The starting design is a 93-residue minibinder modelled against an Asp23/Gls24 family envelope stress response protein from Herbidospora.

Target sequence: MTTSTGPDARRIAETVASCPGVAALLAGPFGTVATYLPGGSVTGVRLRDEVVEIHVAVRYGRPIPEIVAEVREAVGPLIGDRRVDVMVDDVTETEEARKVGSS

Starting binder sequence: SKYKFVVKKYKEKDEKDPDKELDVFVVILIDENGEIQASKREKYPEEFLNPAEVVVDRVEKDFGIDMSEEFKKELIKKIKNIDDNSEVEMDYD

Predicted complex (target, then binder):
């Protein structure tokens, strides 16, 4: 599967957004993480030669490694030989312990 | 070691108050092949005391991992000594 086309990035984003632990795709710390296509951009996905970089907000409650594994498994069929780097930039639901240091 | 923590620190301007800065920590757990197993970004007001202890406690909880007290003390020490725009590493098993 080629990895340079815009449709792949949209499919990746849609697949990530469907993962139960993912609350949203995010543009990253500087608002720059996207794949730019003729018809517009795909926020939160950056395609590189050997890596798909994905930025997300996750739902509070499950261990982050489990959510990362879900995302990686779900996008695996779409990315060929690339690895997936899942960056968690925010946790969206708070019990009591989120009043300090949340992203 | 099978895993490694990488903790990065930088400053970010507060969008609501440009005269204030935030301390930002990015904590990454990677395996021996460089694959990211977990990550988390934490922001703290500049005046917040002792963010390193809170960062480590939240990482233990949110990553669902067990850190010995000795491991936590060492990681906290490394995080306290990070210069802006720098990082530290620590092996984790």
């Amino acid at each position: 599967m080629t990895t340079s086309t815009g449709p792949d990035a949209r499919r990746i984003a849609e697949t990530v957004a469907s993962c139960p632990g993912v609350a949203a795709l995010l543009a990253g710390p500087f608002g720059t993480v996207a794949t730019y296509l003729p018809g517009g951009s795909v926020t939160g996905v950056r395609l590189r030669d050997e890596v798909v970089e994905i930025h997300v907000a996750v739902r509070y409650g499950r261990p982050i490694p489990e959510i990362v594994a879900e995302v990686r498994e779900a996008v695996g069929p779409l990315i060929g030989d690339r690895r997936v780097d899942v960056m968690v930039d925010d946790v969206t639901e708070t019990e009591e312990a989120r009043k300090v240091g949340s992203s | 070691s099978k895993y490694k923590f990488v903790v990065k620190k930088y400053k970010e301007k507060d969008e609501k108050d440009p005269d204030k800065e935030l301390d930002v920590f990015v904590v990454i757990l990677i395996d021996e092949n460089g694959e990211i197993q977990a990550s988390k970004r934490e922001k703290y007001p500049e005046e917040f005391l002792n963010p390193a202890e809170v960062v480590v406690d939240r990482v233990e909880k949110d990553f669902g991992i067990d850190m010995s007290e000795e491991f936590k003390k060492e990681l906290i020490k490394k995080i306290k000594n990070i210069d802006d725009n720098s990082e530290v590493e620590m092996d984790y098993d």

The binder's third strand lies along a target strand, with Ser39 and Arg41 hydrogen bonding to the backbone of target Val88. Binder Ala38 and Phe63 cover Ile64 and Pro65 on a target helix, binder Ile28 rests on target Met87, and a loop carrying Glu35 and Ile36 meets target Arg72. All structures and outcomes here are computed predictions, untested by experiment.

Each trial makes replacements in the template, the best binder so far.

## Trial 1: Glu35

What does aspartate in place of Glu35, in the loop before the third strand, do? The variant scores level with the template, which stays. The salt bridge to target Arg72 is lost, and the shorter acid only grazes target Arg72 and Arg83, suggesting that the bridge itself contributes little.

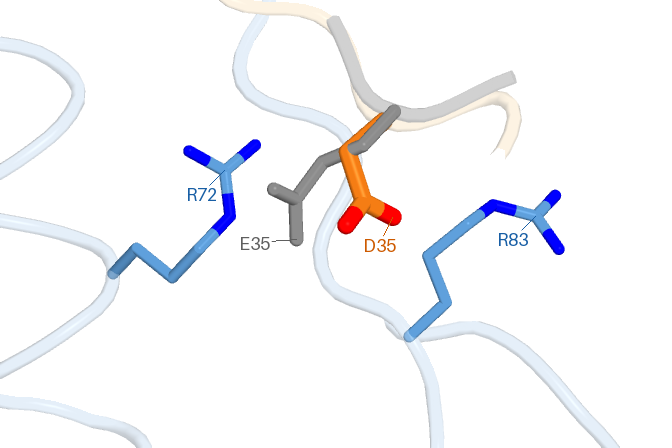
Aspartate (orange) in place of Glu35 (gray), with target Arg72 and Arg83 in blue. Here and below, any dashes link polar atoms that lie close in one sampled model; the discussion ignores those that don't recur across predictions.

## Trial 2: Glu35

How does tyrosine in place of Glu35 fare? It is computed to be strongly unfavorable and is dropped. Where glutamate pairs with target Arg72, tyrosine leaves the binder without a reliable placement. Since aspartate is tolerated, the ring's bulk or the missing negative charge is a likelier cause than loss of the bridge.

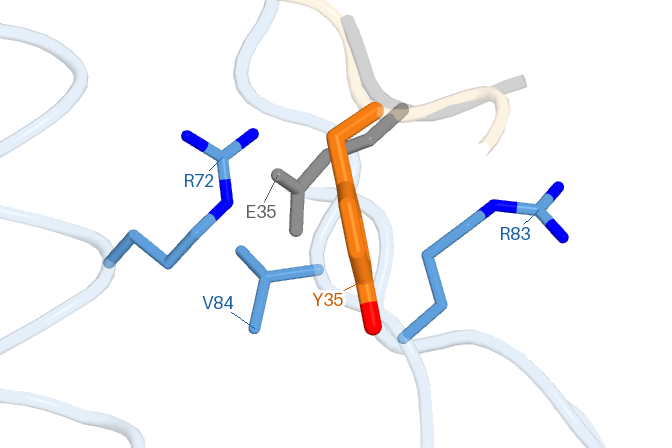
Tyrosine in place of Glu35, with target Arg72, Arg83 and Val84.

## Trial 3: Phe63

What follows from methionine in place of Phe63, in the first helix? The modelled interface deteriorates sharply, so phenylalanine stays. The ring lies against both Ile64 and Pro65 of the target, while methionine keeps only Pro65. A flexible chain, although hydrophobic, seems a poor substitute for a broad, rigid face on this patch.

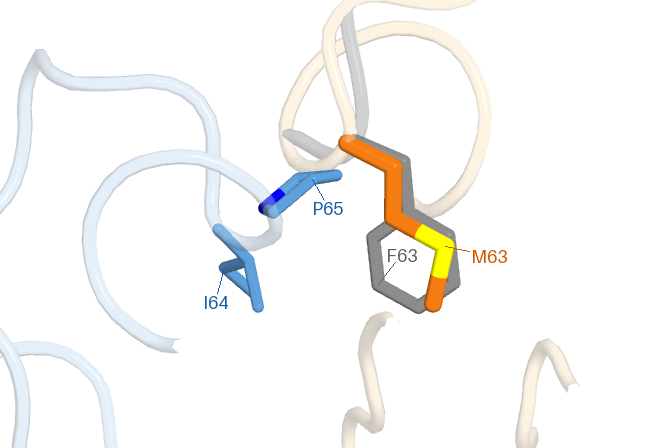
Methionine in place of Phe63, with target Ile64 and Pro65.

## Trial 4: Glu35, Gln37 and Arg41

What happens in and beside the third strand with serine in place of Glu35, tyrosine in place of Gln37 and lysine in place of Arg41? The variant scores far below the template and is discarded. In the template, Glu35 pairs with target Arg72, Gln37 brushes the target helix, and Arg41 lies against target Pro29 and Asp89. The variant's position on the target is uncertain, and no single replacement can be blamed.

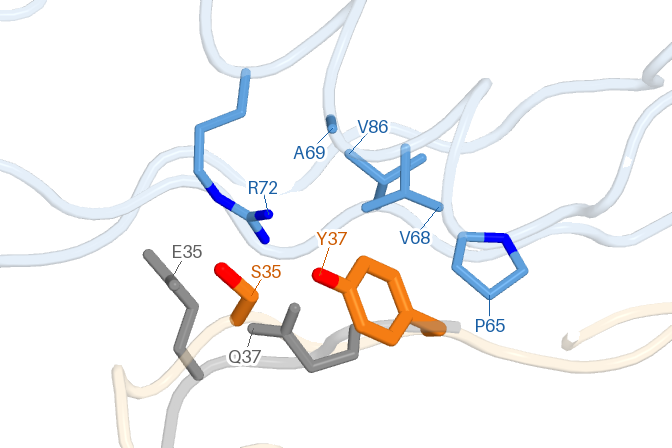
Tyrosine in place of Gln37 and serine in place of Glu35, overlaid on the template's pose near target Pro65, Val68 and Arg72.

## Trial 5: Gln37, Glu42 and Asp62

What about isoleucine in place of Gln37, tryptophan in place of Glu42 and phenylalanine in place of Asp62? Together they are expected to reduce affinity greatly, and none is kept. On the template's third strand, Gln37 makes slight contact with the target and Glu42 none that lasts, while Asp62 in the first helix shares a backbone hydrogen bond with target Ile64. The variant yields no dependable complex, leaving the cause unresolved.

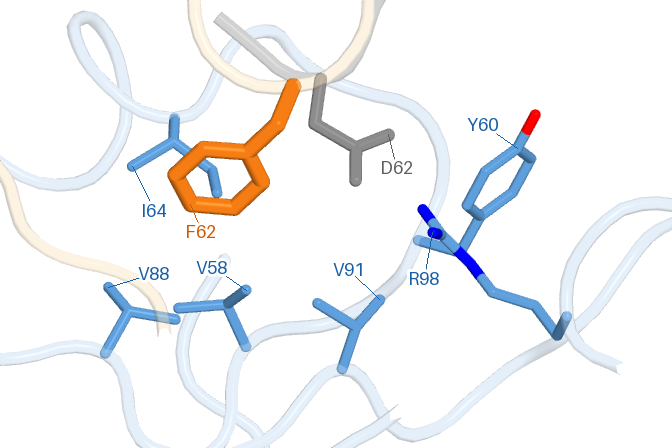
Phenylalanine in place of Asp62, overlaid on the template's pose near target Tyr60, Ile64 and Val91.

## Trial 6: Glu42

How does the third strand respond to proline in place of Glu42? The design scores far below the template and is set aside. Glu42 has no stable target contact, yet the variant cannot be placed with confidence. Proline lacks an amide hydrogen and restricts the backbone, so it may distort the strand where neighboring Arg41 bonds to target Val88.

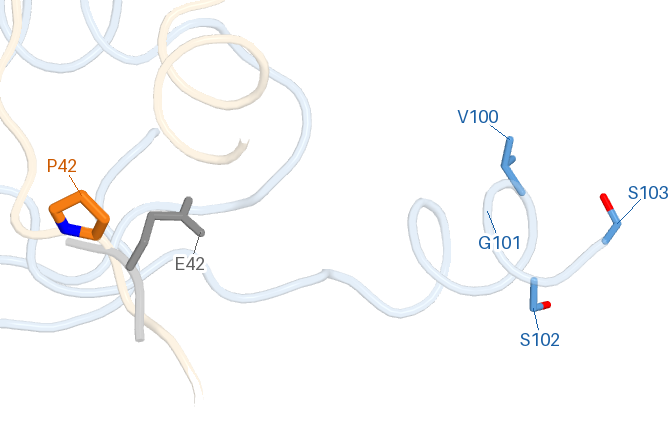
Proline in place of Glu42, with target Val100 through Ser103.

## Trial 7: Lys40

What is the effect of leucine in place of Lys40, on the same strand? It is computed to be favorable, and this variant becomes the template. Lysine rests against target Ile64 and Val91, whereas leucine lightly touches these and target Val88. The backbone hydrogen bond from binder Arg41 to target Val88 is lost, so contacts alone do not explain the gain. Removing a charge from hydrophobic surroundings may be what helps.

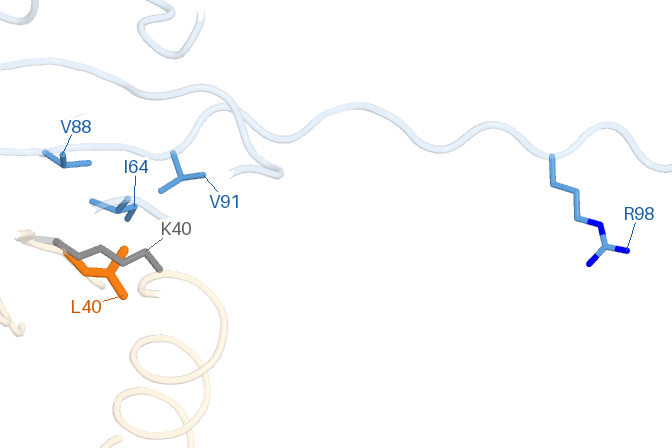
Leucine in place of Lys40, with target Ile64, Val88 and Val91.

## Trial 8: Lys8

What comes of histidine in place of Lys8, on the first strand? The replacement is computed to be highly unfavorable, and lysine stays. Lys8 has no lasting contact with the target, yet the variant finds no convincing placement. The contacts offer no explanation.

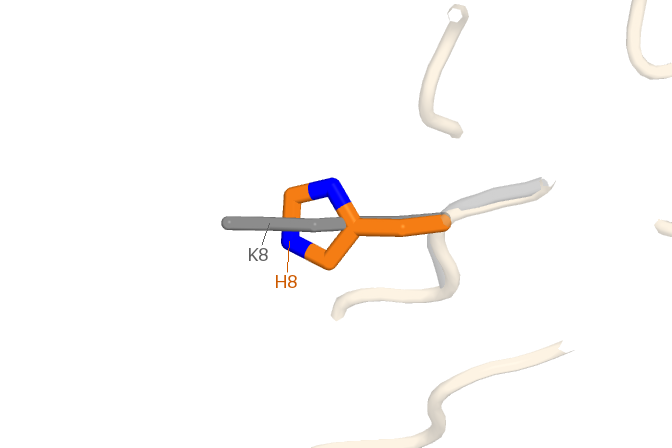
Histidine in place of Lys8, overlaid on the template's pose, with no target residue close enough to draw.

## Trial 9: Tyr10, Glu35 and Gln37

How do phenylalanine in place of Tyr10, arginine in place of Glu35 and leucine in place of Gln37 combine? They score far below the template and are dropped. In this template all three positions touch lightly: Tyr10, on the first strand, at target Pro29, Glu35 at target Arg72, and Gln37 along the target helix. The variant has no trustworthy pose. Repulsion between the new arginine and target Arg72 is plausible, but is not tested separately.

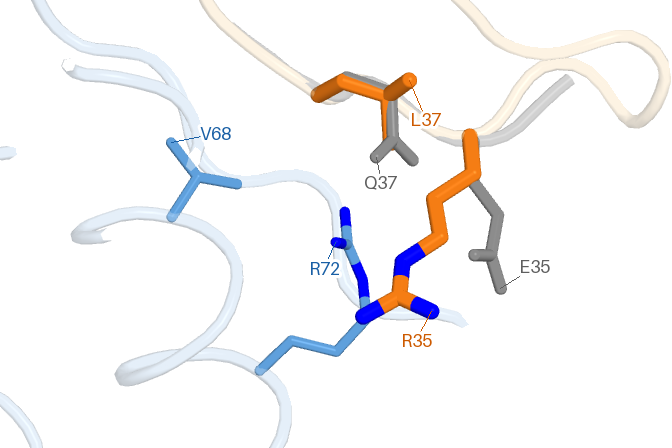
Arginine in place of Glu35 and leucine in place of Gln37, overlaid on the template's pose near target Val68 and Arg72.

## Trial 10: Glu35, Asp62 and Phe63

What results from tryptophan in place of Glu35, isoleucine in place of Asp62 and valine in place of Phe63? The set is expected to reduce affinity severely, and the template stands. With no reliable pose, the new contacts are unknown. The variant loses the ring covering target Ile64 and Pro65 and the acid near target Arg72, and it puts two beta-branched residues into a helix, where they generally fit poorly. Any of these could contribute.

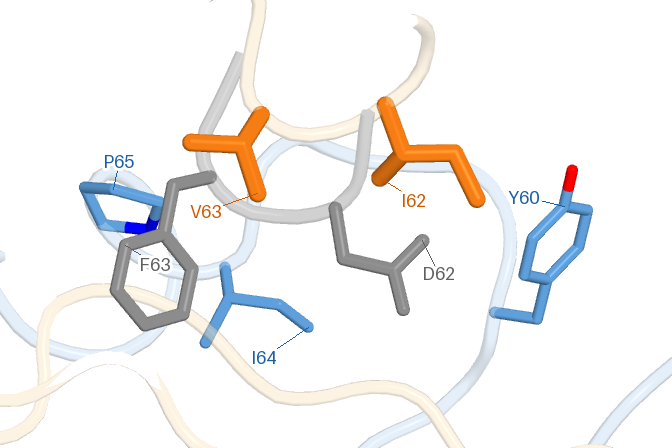
Isoleucine in place of Asp62 and valine in place of Phe63, with target Tyr60, Ile64 and Pro65.

## Trial 11: Lys43, Asp62 and Ile82

What happens with arginine in place of Lys43, leucine in place of Asp62 and leucine in place of Ile82? The modelled interface improves, and all three enter the template. Leu62 keeps the backbone hydrogen bond to target Ile64 and adds packing against target Tyr60 and Ile64, surfaces that should suit leucine better than a charged aspartate. Binder Arg41 regains its bond to target Val88, and binder Arg58 forms a salt bridge with target Glu93.

Positions 43, on the third strand, and 82, in a loop, have no steady target contact before or after. Leu62 is thus the likeliest contributor, though its effect is not isolated.

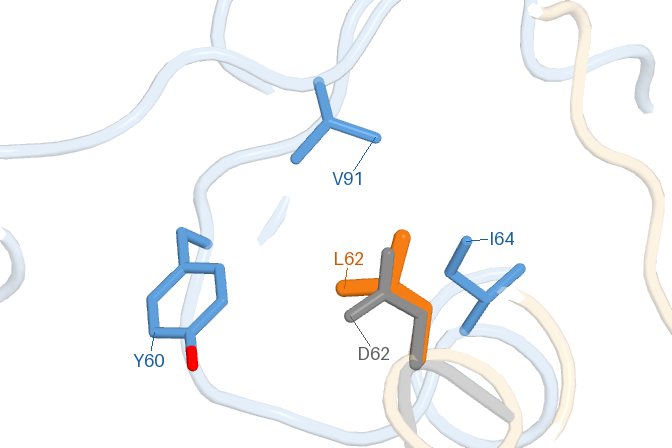
Leucine in place of Asp62, with target Tyr60, Ile64 and Val91.

## Trial 12: Gln37

How does valine in place of Gln37 fare? It is computed to be neutral and is not kept. Both side chains skim target Ile64, Pro65 and Val68, though valine no longer reaches target Arg72. Binder Ser39 gains a hydrogen bond to the backbone of target Val86, without evident benefit.

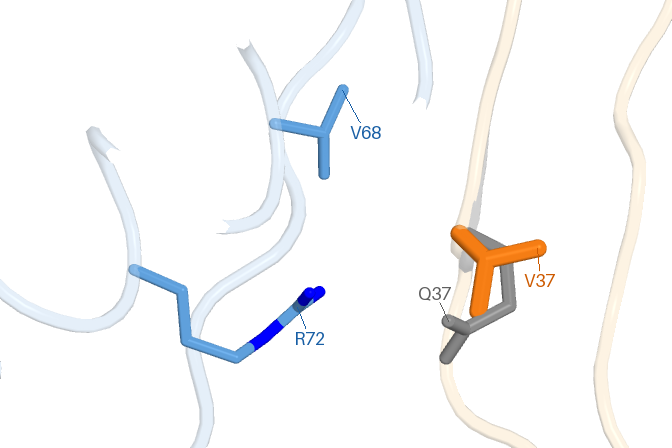
Valine in place of Gln37, with target Val68 and Arg72.

## Trial 13: Asp84

What does valine in place of Asp84, in a loop, do? Predicted affinity is about the same, so the template stays. Neither residue has a steady target contact. Elsewhere, binder Ser39 bonds to target Val86 and binder Arg43 forms a salt bridge with target Asp90, showing that added polar contacts need not improve a design.

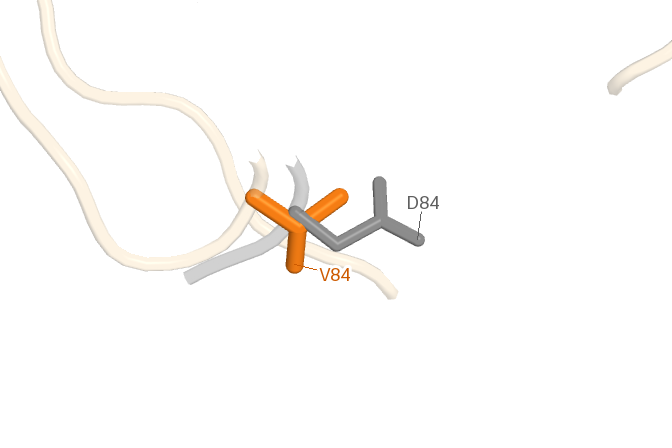
Valine in place of Asp84, with no target residue close enough to draw.

## Trial 14: Pro51

What follows from alanine in place of Pro51, in the first helix? The variant scores alongside the template and is not adopted. Alanine usually suits helices better, but neither residue engages the target, and the position appears to accept either.

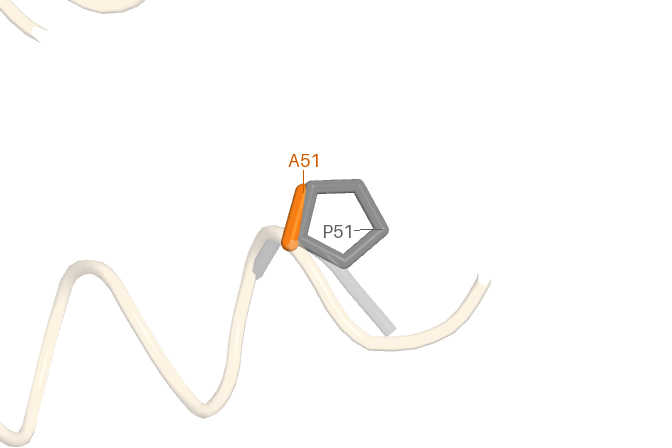
Alanine in place of Pro51, with no target residue near enough to show.

## Trial 15: Gly64, Lys73 and Lys77

What about aspartate in place of Gly64, serine in place of Lys73 and glutamate in place of Lys77? The combination is computed to be neutral, and the template is retained. In the loop after the first helix, aspartate settles against target Pro63, which glycine only brushes. The other two positions, in the second helix, hold no target contact in either design.

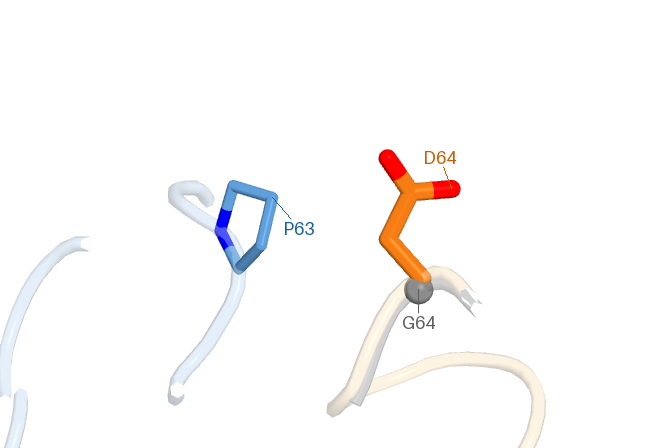
Aspartate in place of binder Gly64, with target Pro63.

## Trial 16: Ile28

What is the effect of alanine in place of Ile28, on the second strand? It is expected to reduce affinity, so isoleucine stays. Isoleucine presses against target Met87, and alanine loses that contact. The missing hydrophobic packing probably explains the decline, which occurs even though binder Ser39 gains a bond to target Val86.

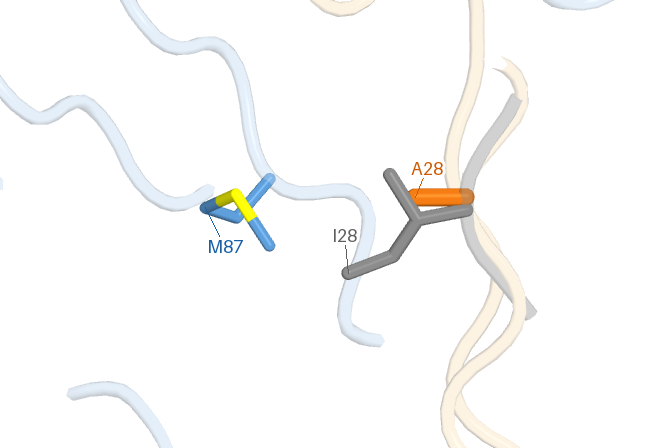
Alanine in place of Ile28, with target Met87.

## Trial 17: Lys13, Val26 and Lys61

How do proline in place of Lys13, glutamate in place of Val26 and glutamate in place of Lys61 combine? They score above the template and are carried forward. On the first strand, Lys13 has no stable contact, whereas Pro13 lies against target Phe30. Binder Tyr10 now meets that ring too, binder Glu12 hydrogen bonds to the same residue's backbone, and binder Ser39 bonds to target Val86.

Like the residues they replace, Glu26 on the second strand grazes target Met87, and Glu61 in the first helix hydrogen bonds to target Tyr60. Proline often sits well against aromatic rings, so the new cluster may explain the gain, but no replacement is tested alone.

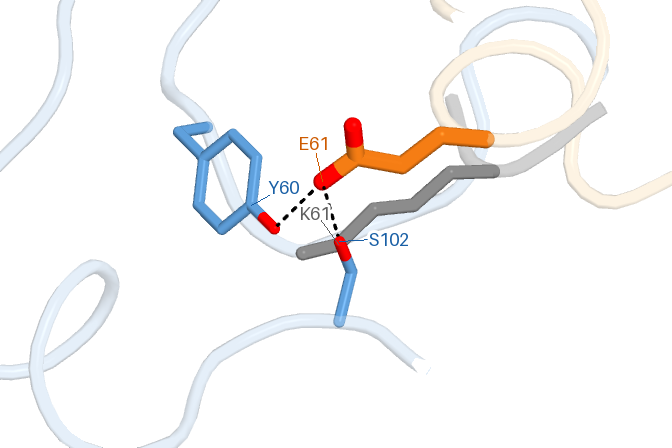
Glutamate in place of Lys61, with target Tyr60 and Ser102.

## Trial 18: Gln37, Phe48 and Met90

What results from valine in place of Gln37, serine in place of Phe48 and leucine in place of Met90? The variant scores about the same as the template, which stays. Valine trades a glancing contact with target Arg72 for one with target Ile64. Binder positions 48, in a loop, and 90, on the fourth strand, have no lasting target contact either way.

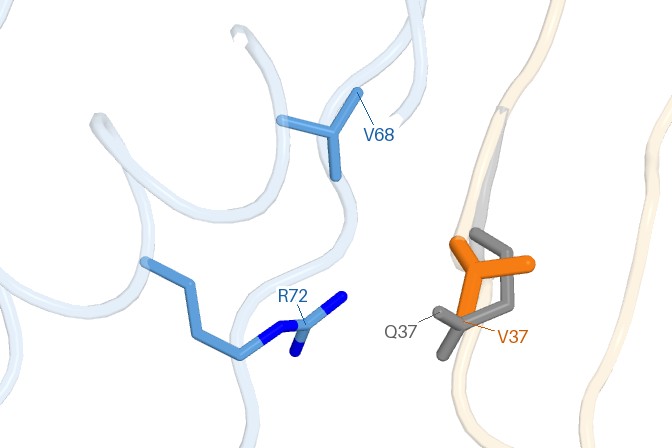
Valine in place of Gln37, with target Val68 and Arg72.

## The resulting design

The best design comes from trial 17 and also carries the replacements from trials 7 and 11. It scores far above the start, and its interface is predicted with confidence.

Final binder sequence: SKYKFVVKKYKEPDEKDPDKELDVFEVILIDENGEIQASLRERYPEEFLNPAEVVVDRVEELFGIDMSEEFKKELIKKIKNLDDNSEVEMDYD

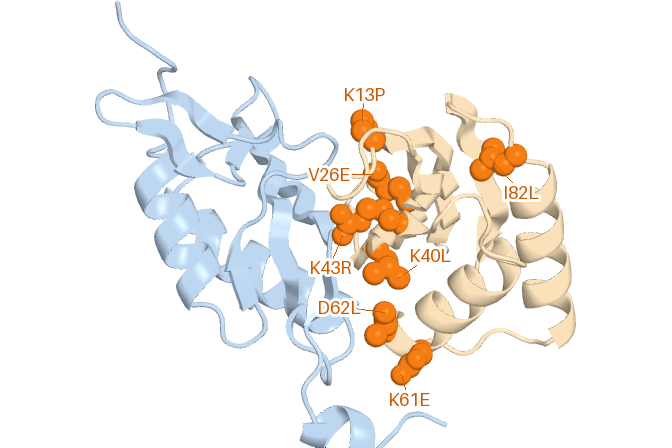
The whole final complex, with the target pale blue, the binder pale orange and side chains that differ from the start as orange spheres.

## What this target wants from a binder

The predictions favor a strand running along target Val86 to Asp89. Binder Ser39 and Arg41 hydrogen bond to its backbone, Arg41 pairs with target Asp89, and the hydrophobic Ile28 and Ile36 cover target Met87.

Around target Ile64 and Pro65, they favor nonpolar binder side chains: the ring of Phe63, leucine at 40 and probably leucine at 62, with Ala38 alongside. Target Phe30 offers a further patch for binder Tyr10, Glu12 and Pro13, although that evidence comes from combined replacements.

The predictions argue against shrinking binder Ile28, removing the ring at 63, or placing proline at 42 or histidine at 8. At binder position 35 either acid serves, while every variant without one scores far lower, with only tyrosine tested alone. Extra salt bridges or hydrogen bonds do not by themselves assure a gain in predicted affinity.